Researcher: Which surface does this 88-residue minibinder cover on HxsD, the His-Xaa-Ser system protein from Oceanidesulfovibrio?

Target: MTNQSTTSRPLGLLREIMETIGLEATYAYDDLVFASHNVYLVQFPEDAGGSLRLFFNKDCEEDTARAIENAFVQEAARRDLKAVRAGLYELIASEEDEEIEVTLMPEAD

Starting binder: SRVVTISLGDVKRQIRAEASESEEDLLELLKRVFGQFGVDVDEEIERRLRRIVKRVFSEEGEEGFSVESGLEQFVSLFMTLLARKQRQ

A model of the two together, with the target as the first chain:
Amino acid sequence: MTNQSTTSRPLGLLREIMETIGLEATYAYDDLVFASHNVYLVQFPEDAGGSLRLFFNKDCEEDTARAIENAFVQEAARRDLKAVRAGLYELIASEEDEEIEVTLMPEAD
Amino acid sequence: SRVVTISLGDVKRQIRAEASESEEDLLELLKRVFGQFGVDVDEEIERRLRRIVKRVFSEEGEEGFSVESGLEQFVSLFMTLLARKQRQ
């Protein structure tokens, strides 16, 4: 029996990485995992061998984002995972629609 | 670019799934949800959250435990503060 359809995104390893660098995973939605305090989020790659994609809140200070990026990439590599900084995101609350919109703004690929 | 929409229904489902019949555990959960979306919990906000929690537990005696009335009060406060933070 082949279980190719049960190949999951490495959520367990991702949670370990995030907890190690000090900002735990707090929410998972679709292919996105949010770090605590609305600082960054991680998108799983489409292909199993692809890179985890980091998006930082657009309001995150660059020194903070760089420190998190460097730590995340290092901890991912220890677990044979690739990670890249992919861009920014914006979180906008809409009281009228009772929704929170998260817009990913990738840097040019 | 990509847009992902998280409804208040999704937030409510998280709270329903994780809520417990302990006032302190419920308070901790509500504070975590605020932090999850970057809303700071200062002394005033914590006071408001404690009032919501106490109301939930004081109203359970007639019809049993229900987080629903506290849940609506919580998400209303949550969205107000989140929207206010974005204007500043």

Modeller: Mostly strands, around target residues 26–34 and 91–104. The binder's first strand pairs with the latter stretch, and its helices lie alongside. All structures and outcomes here come from computation, not experiment.

Researcher: The first round is M79K, in binder helix 4, where methionine rests against target A93, S94 and E95. Is that bad news for binding?

Modeller: Yes, very bad news in the prediction. No reliable binding pose emerges. Despite the acidic neighbourhood, the site probably needs nonpolar packing more than a charge.

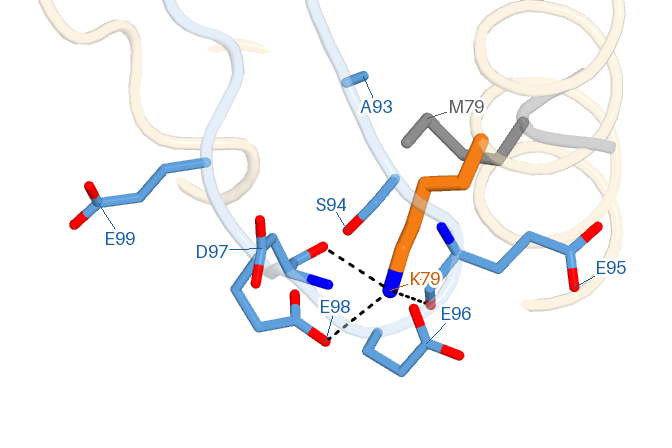
M79K near target A93, S94 and E95, with the old side chain gray, the new one orange and target residues blue. Here and below, any dashes link polar atoms that lie close in one sampled model; the text goes by what most predictions agree on, which may be fewer bonds.

Researcher: In helix 2, binder F37 touches target L91 and I100. Would F37L be a gain or a loss?

Modeller: A large predicted loss, leaving the binder's placement uncertain. Leucine is hydrophobic too, but may not fill the space the ring occupies.

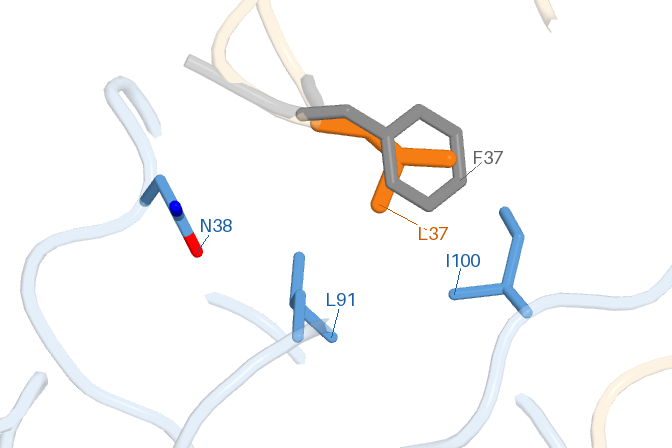
F37L beside target N38, L91 and I100.

Researcher: Binder L82, in helix 4, sits against target L91, A93 and I100. Is L82I likely to be harmful?

Modeller: Yes, likely very harmful, with no convincing complex modelled. Isoleucine branches closer to the backbone, which may suit both the helix and this patch poorly.

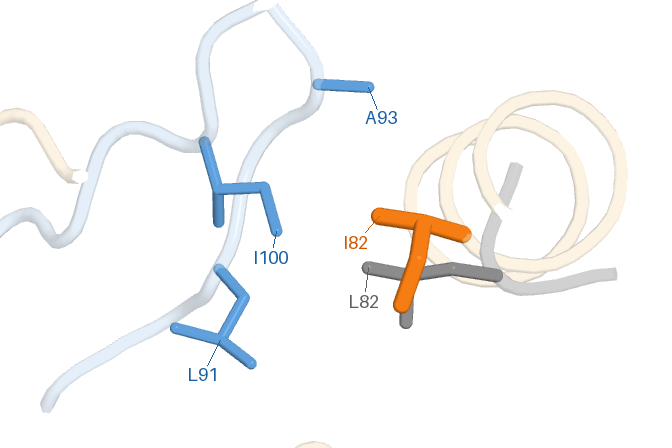
L82I with target L91, A93 and I100.

Researcher: In strand 1, binder I6 contacts target Y27, Y29 and F34, and pairs its backbone with I100. Tell me what I6T does to affinity.

Modeller: It lowers predicted affinity sharply, and the docking becomes unreliable. Threonine presumably brings too little bulk and an unwelcome hydroxyl to this aromatic cluster.

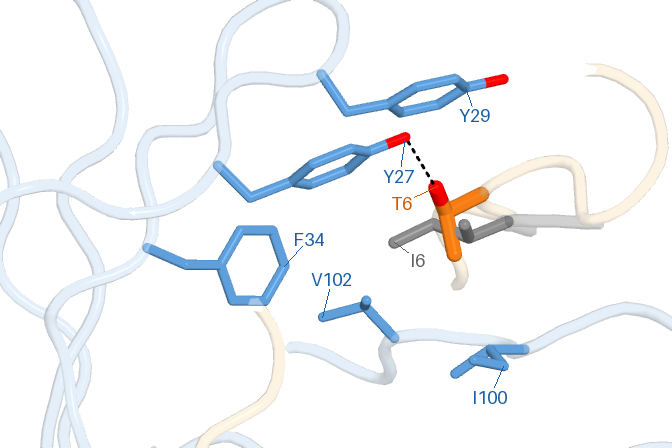
I6T among target Y27, Y29, F34, I100 and V102.

Researcher: On the same strand, V4 lies against target Y29 and L32, with backbone hydrogen bonding to V102. Tighter or looser after V4A?

Modeller: Looser, the prediction says, again without a dependable pose. Alanine probably leaves a gap, and it favors strands less than valine does.

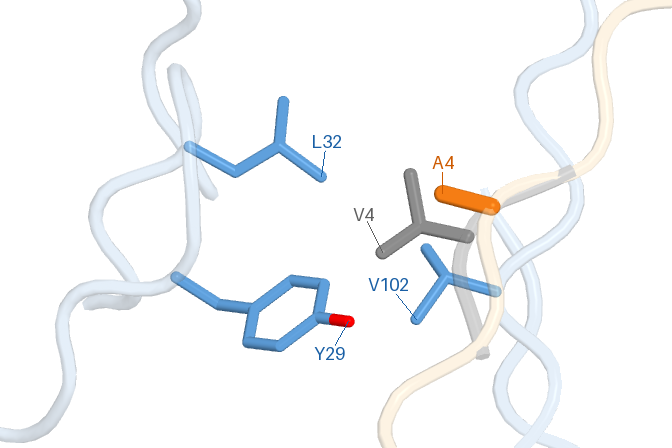
V4A near target Y29, L32 and V102.

Researcher: Binder L8, in helix 1, meets target E98 through both packing and a backbone hydrogen bond. Is L8M bad news?

Modeller: No, it's predicted to be good news, and this design becomes the incumbent. Methionine keeps those contacts and also reaches target I100, plausibly through its longer, flexible chain. The gain comes despite binder E72 now lying near the like-charged E98.

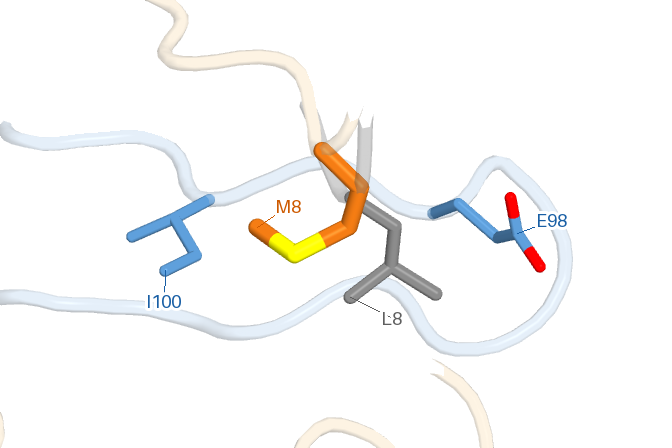
L8M beside target E98 and I100.

Researcher: Binder S7, in strand 1, only grazes target E98 and E99. Would adding S7P be a gain or a loss?

Modeller: A computed gain, so the incumbent now carries L8M and S7P. Proline settles against target Y29, binder I6 reaches target V102, and binder D10 hydrogen-bonds to target Y27. Binder T80 and L82 lose contacts with target E95 and L91, respectively. The rigid ring may fix the end of the strand in a useful shape.

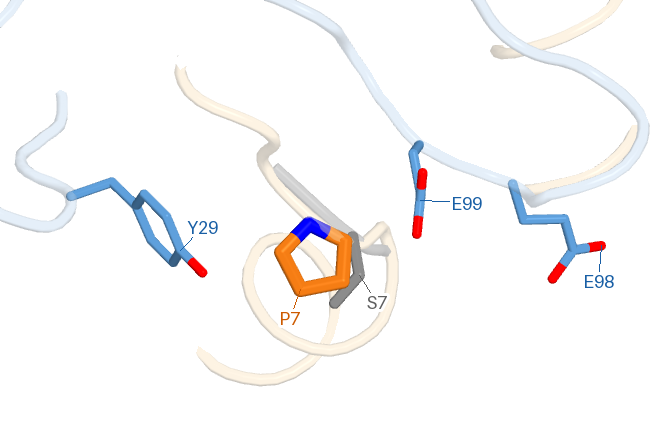
S7P with target Y29, E98 and E99.

Researcher: In the incumbent, binder F37 touches target Y27 as well as L91 and I100. Is F37Y likely to be harmful?

Modeller: Yes, likely harmful. Tyrosine retains L91 and I100 but loses Y27, and binder I6 slips off target V102. Given the leucine result, the site seems to favor a full ring without a polar tip.

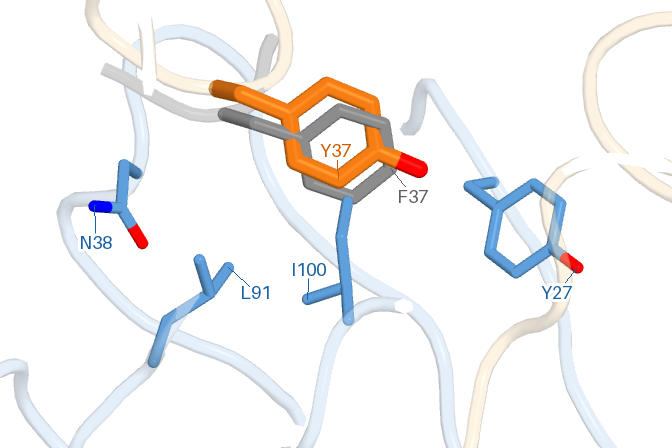
F37Y among target Y27, N38, L91 and I100.

Researcher: Back to binder V4, against target Y29 and L32. What does V4I do to affinity?

Modeller: It lowers it in the model. Isoleucine keeps valine's contacts, but binder I6 loses target V102 and binder D10 loses its bond to target Y27. Since alanine also fares worse, the space is probably valine-sized.

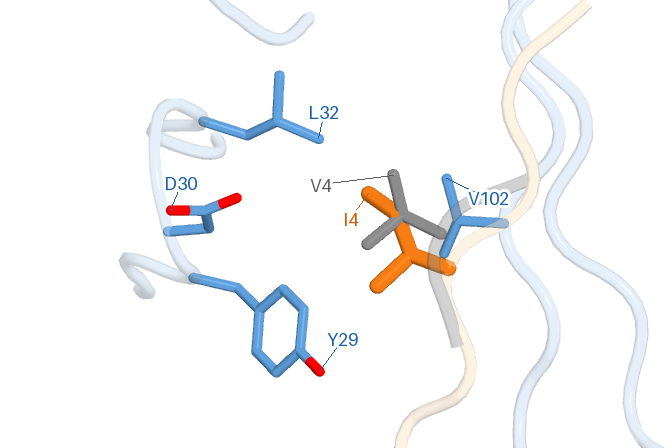
V4I near target Y29, D30, L32 and V102.

Researcher: Binder A83, in helix 4, rests on target E95. Tighter or looser after A83Q?

Modeller: Looser, by prediction. Glutamine merely brushes target A93 and E95, and the salt bridge from binder R87 to E95 disappears. A small residue may let the helix approach more closely.

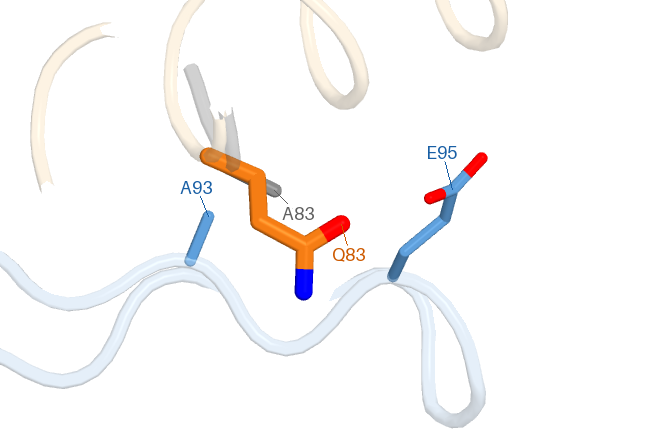
A83Q beside target A93 and E95.

Researcher: In that helix, V75 hardly reaches target E98. Is V75F bad news?

Modeller: Yes, very bad news for predicted binding. The ring finds no lasting target contact, binder M79 leaves target E98, and the R87 salt bridge goes. The bulk may disturb how helix 4 sits.

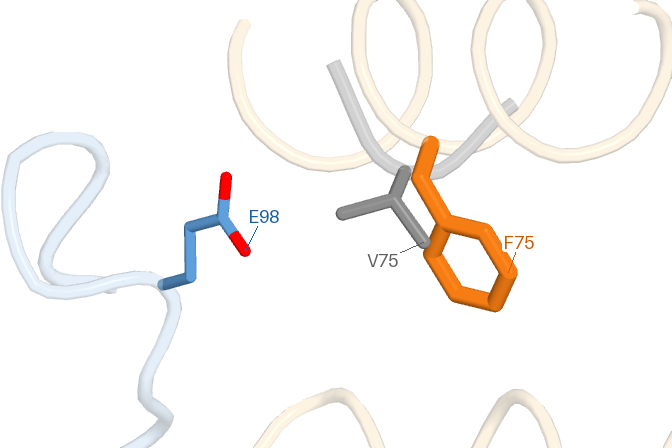
V75F near target E98.

Researcher: Binder Q14, in helix 1, hydrogen-bonds to the backbone of target T26 and leans on Y27. Would Q14M be a gain or a loss?

Modeller: A predicted loss. Methionine still touches Y27 but cannot donate that hydrogen bond, and binder D10 switches its own from target Y27 to Y29. Glutamine's amide may help organize this polar edge.

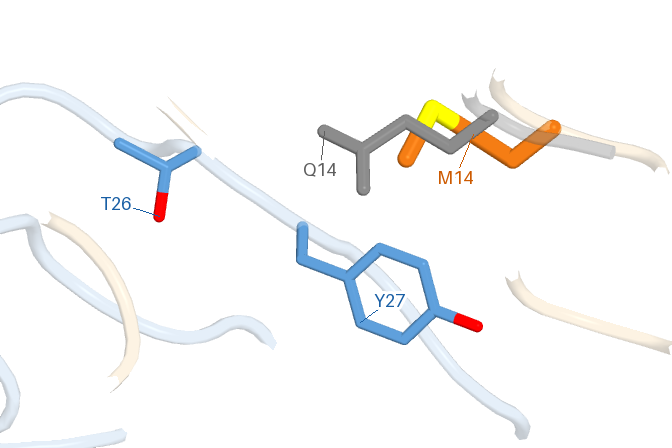
Q14M with target T26 and Y27.

Researcher: Binder D10, also in helix 1, bonds to target Y27 and touches Y29. Is D10K likely to be harmful?

Modeller: Yes, likely very harmful. Lysine keeps only the Y29 contact, and binder V3, I6 and P7 all lose packing. A short carboxylate can accept a tyrosine's hydrogen bond, a role that a long, positive side chain probably cannot fill.

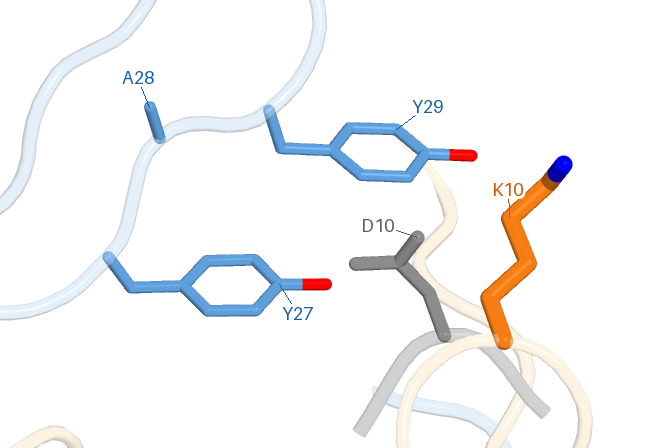
D10K beside target Y27, A28 and Y29.

Researcher: Returning to binder Q14, against target T26 and Y27, tell me what Q14R does to affinity.

Modeller: It lowers computed affinity greatly. Arginine preserves both the hydrogen bond and the packing, although binder I6 loses target V102. The contacts don't explain so large a drop, but that bond alone is evidently not enough.

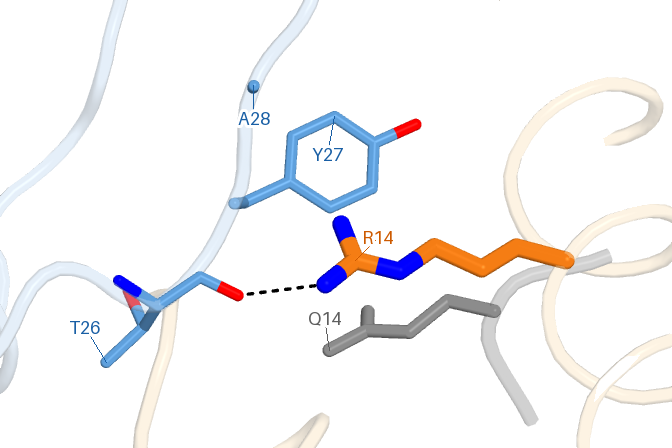
Q14R near target T26, Y27 and A28.

Researcher: Binder P7 lies against target Y29. Tighter or looser after P7R?

Modeller: Looser, as modelled. Arginine forms a salt bridge with target E99 but abandons Y29, while binder D10 and Q14 lose their hydrogen bonds to the target. Like serine, it probably lacks the rigidity to hold this region in place.

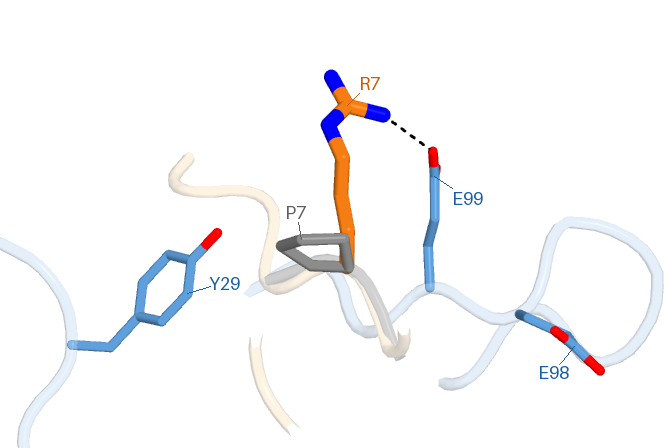
P7R with target Y29, E98 and E99.

Researcher: Is V75P bad news, given the slight contact between binder V75 and target E98?

Modeller: Yes, predicted binding suffers. Proline skims E98 just as valine does, and binder E72 even moves away from that like charge, so the contacts offer no explanation. Proline may distort helix 4, which phenylalanine also seems to unsettle.

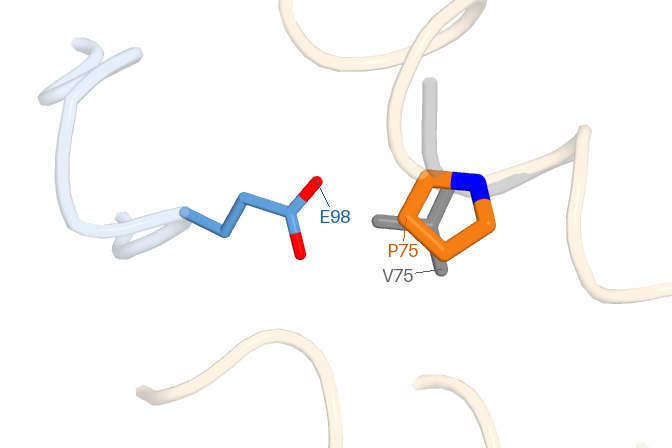
V75P near target E98.

Researcher: In strand 1, binder R2 makes salt bridges with target D30 and D31 and pairs its backbone with L104. Would R2V be a gain or a loss?

Modeller: A predicted gain, and it joins the incumbent. The salt bridges vanish, the backbone pairing stays, and binder Q36 gains a hydrogen bond to target T26. Valine's preference for strands may outweigh salt bridges, which often contribute little when exposed to water.

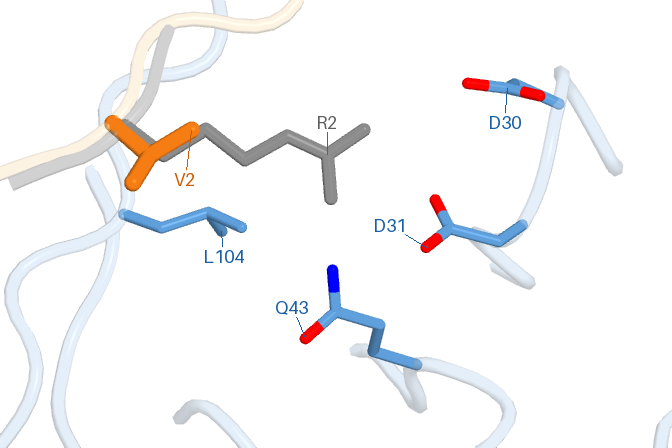
R2V among target D30, D31, Q43 and L104.

Researcher: Which design comes out best overall?

Modeller: The one carrying R2V, S7P and L8M. It is predicted to bind far better than the starting design, with a confidently modelled interface.

Final binder: SVVVTIPMGDVKRQIRAEASESEEDLLELLKRVFGQFGVDVDEEIERRLRRIVKRVFSEEGEEGFSVESGLEQFVSLFMTLLARKQRQ

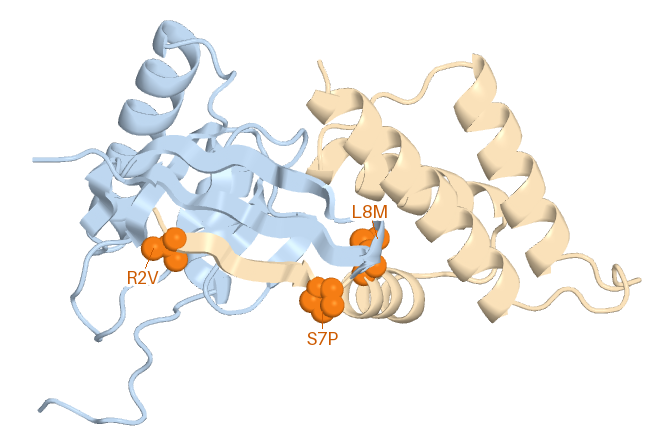
The final complex, with the target pale blue, the binder pale orange and side chains that differ from the start as orange spheres.

Researcher: What does this target want from a binder?

Modeller: The predictions favor backbone pairing from binder positions 2, 4, 6 and 8 to target L104, V102, I100 and E98. Along that stretch, they prefer valine at 2 and 4, isoleucine at 6 among the target's aromatic rings, proline at 7 against target Y29, and methionine at 8 reaching target I100.

Binder F37 and L82 cover the hydrophobic patch around target I100, while binder M79 and a small A83 fit beside target E95. On the polar edge, binder D10 and Q14 supply hydrogen bonds to target Y27 and T26.

The predictions argue against positive side chains at binder positions 7, 10, 14 and 79, even though the target is acidic, and against phenylalanine or proline at 75. They also discourage seemingly conservative swaps at 4, 37 and 82, where exact shape appears to matter as much as hydrophobicity.